# Minibinder variants against an Activator of Hsp90 ATPase homologue 1/2-like protein

The target is an Activator of Hsp90 ATPase homologue 1/2-like C-terminal domain-containing protein from Actinomycetes.

Target sequence: MTSSPIIRDTLTFERKIPATPDVVWRAYMDPSARAIWSVPAGEALVFDRTDFRPGGRDEYRCGPIDSLPFHGVVDYLHIASSALIVHTDTVTTNGDLLAAALLTWEFTDDHDGYTTVKVTNQVTSFVGDSMIEGHRNGHLKALSQLEDFVLFNRTEPRT

Starting minibinder sequence: MTQLELSYKYLIEEKEKLVEAIENGDPIRKVKRQKALYIYHKIDFNAVLANEIEKRIERGEIN

Predicted starting complex, target first:
Amino acid sequence: MTSSPIIRDTLTFERKIPATPDVVWRAYMDPSARAIWSVPAGEALVFDRTDFRPGGRDEYRCGPIDSLPFHGVVDYLHIASSALIVHTDTVTTNGDLLAAALLTWEFTDDHDGYTTVKVTNQVTSFVGDSMIEGHRNGHLKALSQLEDFVLFNRTEPRT
Amino acid sequence: MTQLELSYKYLIEEKEKLVEAIENGDPIRKVKRQKALYIYHKIDFNAVLANEIEKRIERGEIN
């Protein structure tokens, strides 16, 4: 049996979204919204438990819509409303650990009607470097879809 | 490497690992794990490919 090397990486992503931090934040805090924008077409994310608060936990299943073979656990460590989320994410399949991560989401008010969303993902892969590339592609797509979700569901800004 | 080339490379690598695990008679737990990874990268590649085709059509690079 050949064991895969443990691979560590820090992935950083940034997207400027034409909405205020409060508007972008609502798309994150609402599990129904997150299940829509955080997965590409042909995949699904189903929450079995949600608890968006410091010390709270999300539990989910995700992947190809006909099988959902990946299971994840999120523990929320710190939440500053409309500004900062720090959480873990542990992904398994059939009980086998695939990846463990610490994620930092920053929502910065650019004071011009835009928010800069920055995501830092400090990930350990237990199954080699292909999982890191999958995480990279996933984050890139999810941020693009977050922008689309916010713009499509946007109402007029409040004063 | 482009995003398309890299995602294809990983898809082929994970497929080859799955075939090898089956042919070596590896434990079912390992085979199931490798199957999940192969399926993950198949979906990833198909999404990357579809997006690249759409972008090239929008840019007029495919007629």

All structures and binding outcomes described here come from computation rather than experiment.

## Binder helix 2 and the target surface from Asp96 to Gly134

The first trial, Arg29→Asn in binder helix 2, gives a predicted loss against the starting design, which remains the template for further mutation. Arg29 lies against target Asp96 and forms a salt bridge with it, whereas the variant cannot be placed with confidence. A short, neutral amide probably lacks the reach and charge to hold this acidic loop residue.

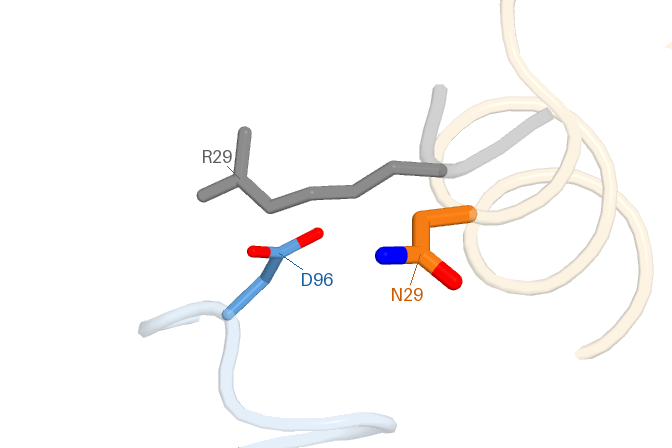
Binder Arg29→Asn beside target Asp96, with the old side chain in gray, the new one in orange and the target in blue. Each close-up shows one of several predicted models, with close polar atoms joined by dashes; the description keeps to bonds found in a majority of the models.

With Tyr40→Ile, further along the same helix, the modelled interface deteriorates. The tyrosine rests against target Phe70 and Gly134 and hydrogen-bonds to the glycine backbone; with isoleucine, no reliable binding mode emerges. Glycine leaves its backbone accessible, and a branched hydrocarbon has no polar group to take advantage of that.

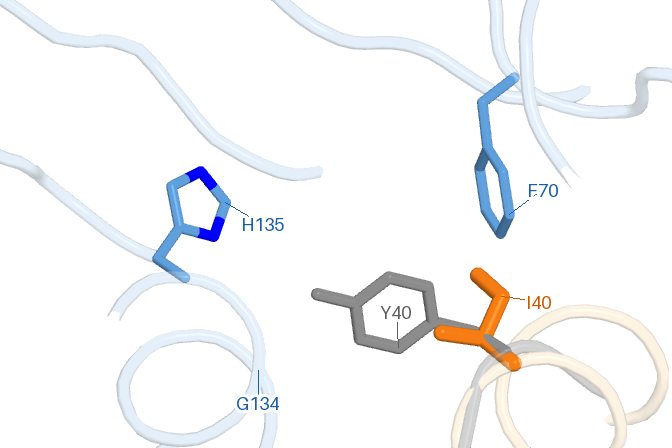
Binder Tyr40→Ile, laid onto the template's pose, with target Phe70, Gly134 and His135.

Tyr40→Met is also predicted to diminish binding, and its position on the target is uncertain. Methionine is longer and more flexible than isoleucine, which suggests that reach alone cannot replace the ring and hydroxyl.

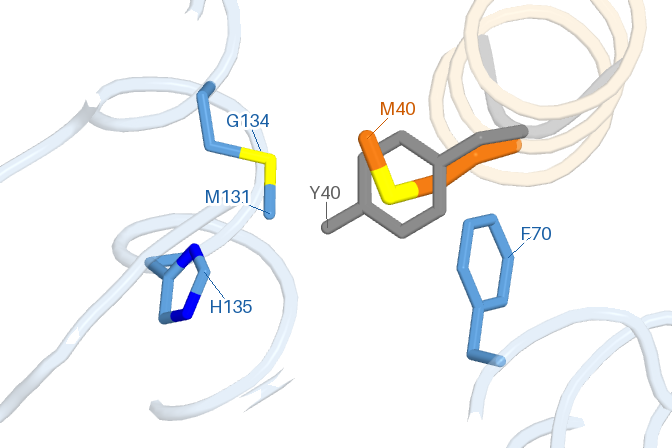
Binder Tyr40→Met among target Phe70, Met131, Gly134 and His135.

Arg33→Lys, also in helix 2, brings a predicted gain and becomes the template. Arginine touches target Thr93, Asp96 and Leu98; lysine keeps Thr93 and Asp96, while binder Val48 comes into contact with target Asn137. The smaller side chain preserves a positive charge near the aspartate and may let the helix settle more favorably.

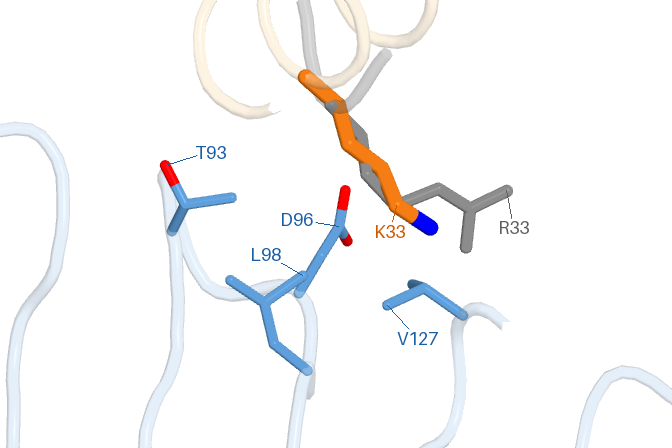
Binder Arg33→Lys with target Thr93, Asp96, Leu98 and Val127.

## Binder helix 1 and target Glu133

Leu6→His, in binder helix 1, causes a large predicted loss relative to the Lys33 template. Leu6 leans on Glu133 in a target helix, and the histidine variant has no dependable placement. Leucine plausibly covers the nonpolar stem of the glutamate, a role that suits a polar ring less well.

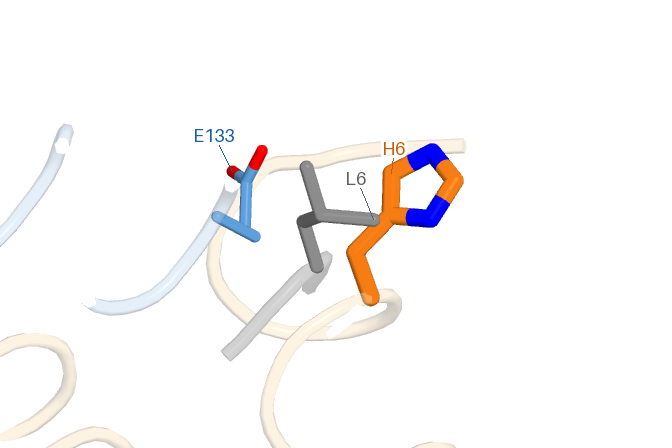
Binder Leu6→His next to target Glu133.

Leu6→Glu likewise makes the design much less likely to bind, by the model, and leaves the arrangement of the complex unresolved. Repulsion from target Glu133 may contribute, but the histidine result points to lost hydrophobic packing as the shared cause. The template keeps Leu6.

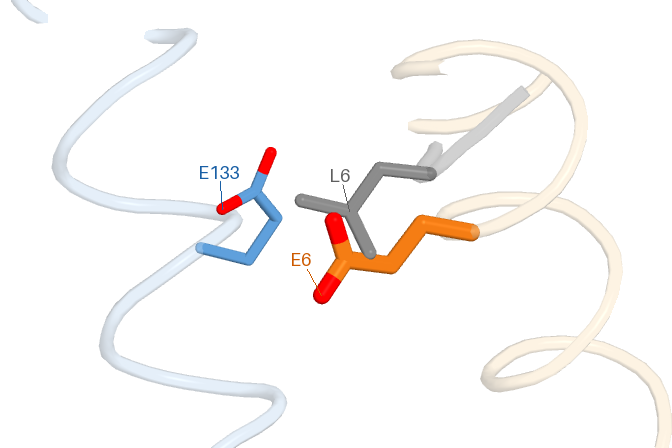
Binder Leu6→Glu next to target Glu133.

## The target's Ala41 loop and the central interface

The modelled interface improves greatly with Ala47→Asn in binder helix 2. Alanine has no persistent partner, whereas asparagine hydrogen-bonds to the backbone of target Ala41. Binder Tyr40 gains contact with target Glu43, and binder Ile43 with target Gly42, although binder Glu14 loses its packing against target Ser130. The amide appears to secure the helix against this loop, and Asn47 joins Lys33 in the template.

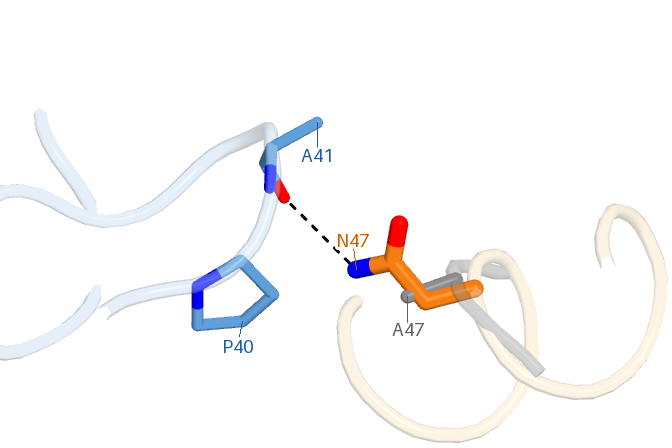
Binder Ala47→Asn beside target Pro40 and Ala41.

On this template, Tyr40→Leu is predicted to be severely damaging. The tyrosine now contacts target Glu43 as well as Phe70 and Gly134, and the leucine variant cannot be docked convincingly. Leucine preserves hydrophobicity, so the missing aromatic face and hydrogen bond to the Gly134 backbone are likely explanations.

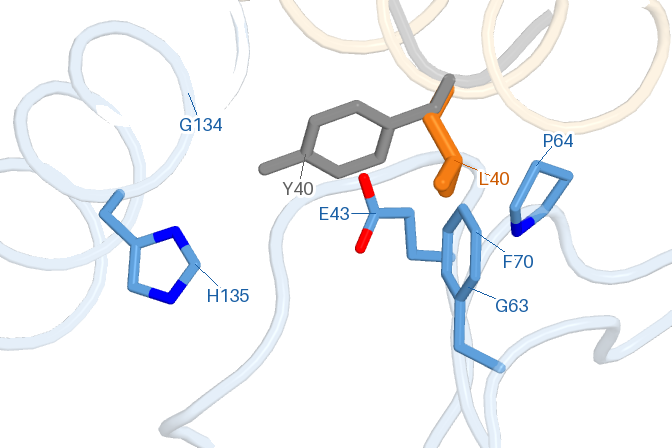
Binder Tyr40→Leu, superposed on the template's pose, with target Glu43, Pro64, Phe70 and Gly134.

A large predicted loss follows Glu14→Leu in helix 1. Glu14 hydrogen-bonds to target Ser130, which a leucine side chain cannot do, and the variant's orientation is uncertain. This polar link seems to matter even without close packing around it.

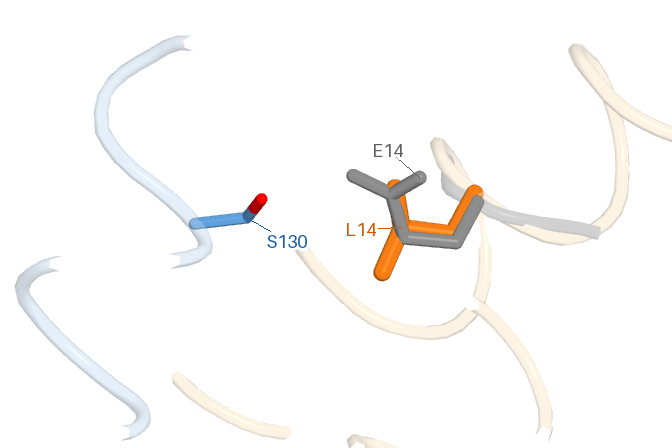
Binder Glu14→Leu, laid onto the template's pose, near target Ser130.

Val48→His, in helix 2, is predicted to diminish binding sharply. Valine sits against target Asn137, while histidine yields no trustworthy complex. The larger ring may crowd an asparagine that binder Gln3 and Asp44 also engage.

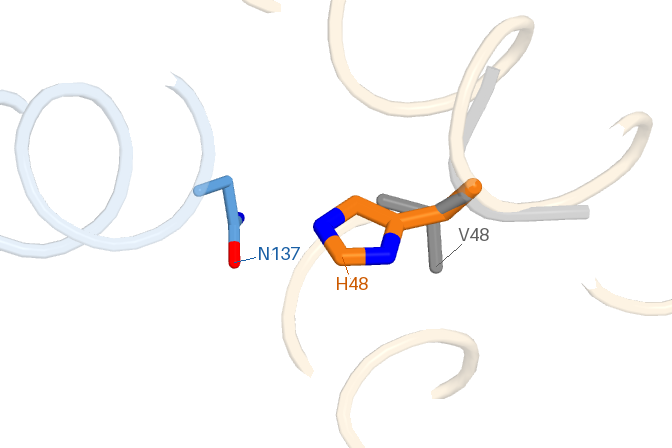
Binder Val48→His beside target Asn137.

With Ala36→Met, earlier in helix 2, the modelled interface deteriorates substantially. The alanine methyl fits against target Pro69 and Phe70, and the variant's placement is unreliable. The chains probably approach too closely here to admit a long side chain, even a hydrophobic one.

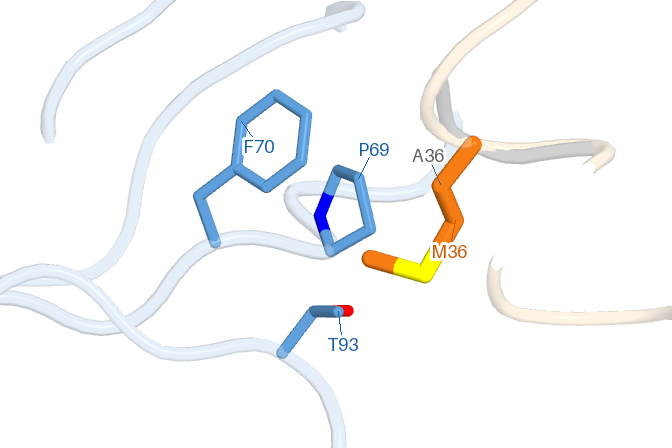
Binder Ala36→Met, superposed on the template's pose, with target Pro69, Phe70 and Thr93.

Tyr40→Ile, now made in the Lys33/Asn47 template, produces a large predicted loss. No well-defined arrangement replaces the tyrosine's contacts with target Glu43, Phe70 and Gly134. The link made by binder Asn47 apparently cannot compensate for their removal.

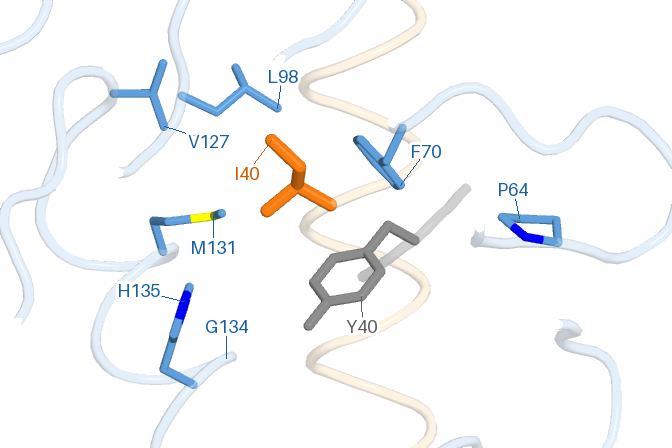
Binder Tyr40→Ile, laid onto the template's pose, amid target Pro64, Phe70, Met131, Gly134 and His135.

## The target helix from Gly134 to Lys141 and neighboring loops

Gln3→Asn, near the start of binder helix 1, is predicted to be tolerated, with essentially no change. The shorter amide keeps the hydrogen bond to target Asn137 but gives up packing against it, while binder Leu37 gains contact with target Val127. Either amide seems adequate, and the template retains glutamine.

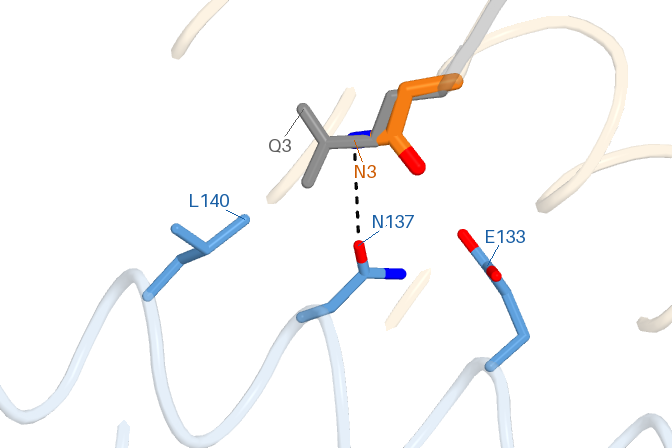
Binder Gln3→Asn with target Glu133, Asn137 and Leu140.

Tyr40→Met leaves the current template far less likely to bind, by the model. The binder adopts a different pose, in which methionine meets target Ile36, Asp148 and Phe149 instead of Glu43, Phe70 and Gly134. This shift is consistent with tyrosine helping to fix where the binder sits.

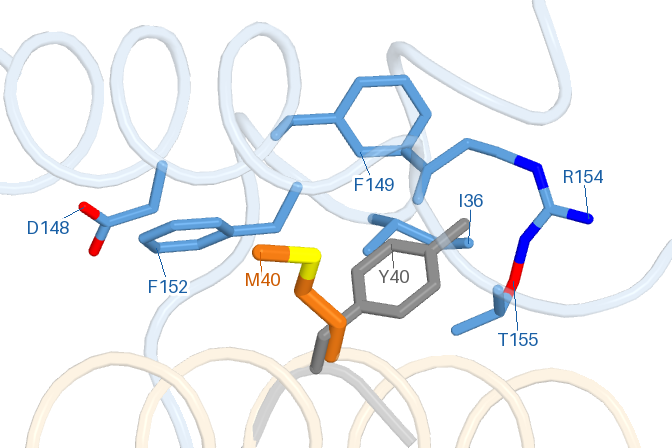
Binder Tyr40→Met, with the template laid onto the variant's pose, near target Ile36, Asp148 and Phe149.

Asn51→Asp, in helix 2, is predicted to boost binding and is carried into the template. Asparagine makes no lasting contact, but aspartate forms a salt bridge with target Lys141. Because the two side chains are nearly the same size, charge complementarity is the likely source of the gain.

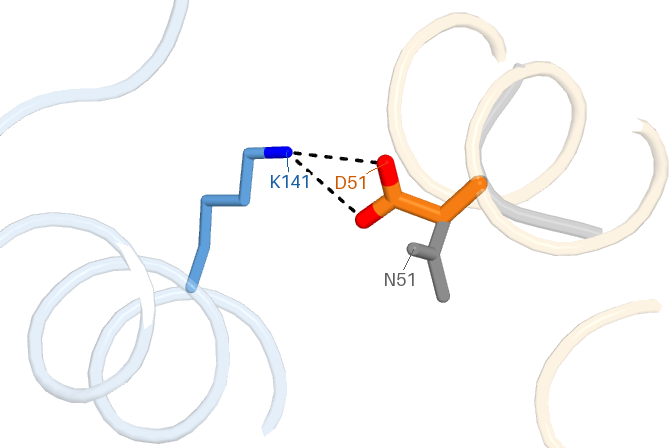
Binder Asn51→Asp beside target Lys141.

Against the Asp51 template, Gln3→Glu gives a predicted loss. Glutamine contacts and hydrogen-bonds to target Asn137, whereas glutamate only grazes Glu133, Asn137 and Leu140. Since asparagine is tolerated here, the position may need an amide donor, or may disfavor a negative charge near target Glu133.

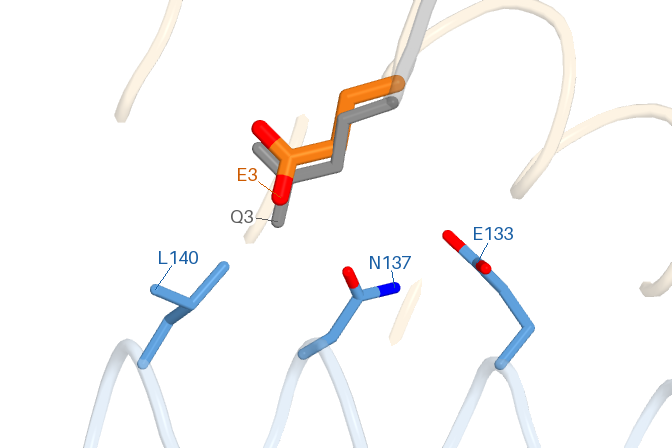
Binder Gln3→Glu with target Glu133, Asn137 and Leu140.

Ile43→Gln, in helix 2, is predicted to be highly damaging. Isoleucine nestles against target Gly42, Glu43 and Pro64; glutamine loses Pro64 but adds a hydrogen bond to the Ala41 backbone. Binder Arg29, Lys33 and Leu37 gain packing against target Asp96, Leu98 and Val127, respectively, while binder Ala36, Tyr40 and Val48 lose it against target Phe70, Glu43 and Asn137. The helix may be reseated at a cost that the new hydrogen bond cannot repay.

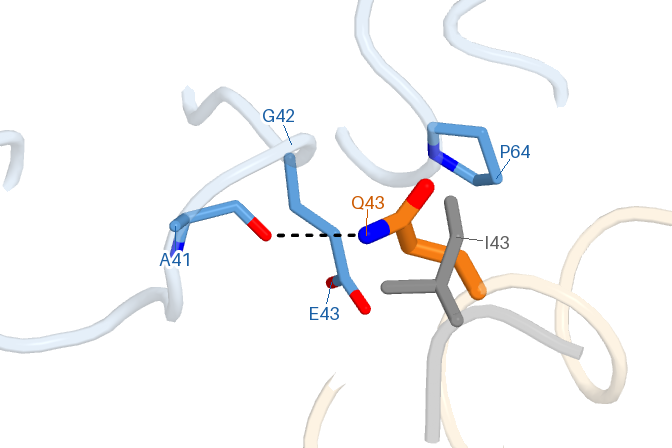
Binder Ile43→Gln with target Ala41, Gly42, Glu43 and Pro64.

## The interface as a whole

The highest-ranked design in the series is Arg33→Lys/Ala47→Asn/Asn51→Asp. Its interface is modelled with confidence and represents a large predicted gain over the start.

Final sequence: MTQLELSYKYLIEEKEKLVEAIENGDPIRKVKKQKALYIYHKIDFNNVLADEIEKRIERGEIN

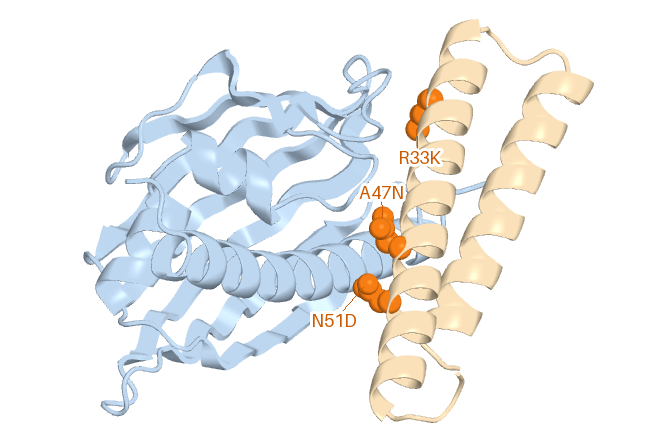
The whole final complex, with the target in pale blue, the binder in pale orange and the side chains that differ from the start as orange spheres.

The predictions favor a binder centered on helix 2, with Tyr40 lying against target Phe70 and hydrogen-bonding to the Gly134 backbone. Around it they favor nonpolar side chains of the appropriate size: a small Ala36 against target Pro69 and Phe70, Ile43 against target Pro64, and a compact Val48 against target Asn137. On helix 1, the preferred residues are a neutral amide at position 3 for target Asn137, a hydrophobic Leu6 for target Glu133, and a hydrogen-bonding Glu14 for target Ser130.

Toward the edges of the site, the predictions favor matched polar partners on helix 2: Arg29 and Lys33 near target Asp96 and Thr93, Asn47 at the backbone of target Ala41, and Asp51 opposite target Lys141. They disfavor aliphatic replacements for binder Tyr40, added bulk at positions 36 and 48, and polar side chains at 6 and 43, as well as an acid at 3, a nonpolar residue at 14 and a short, neutral one at 29.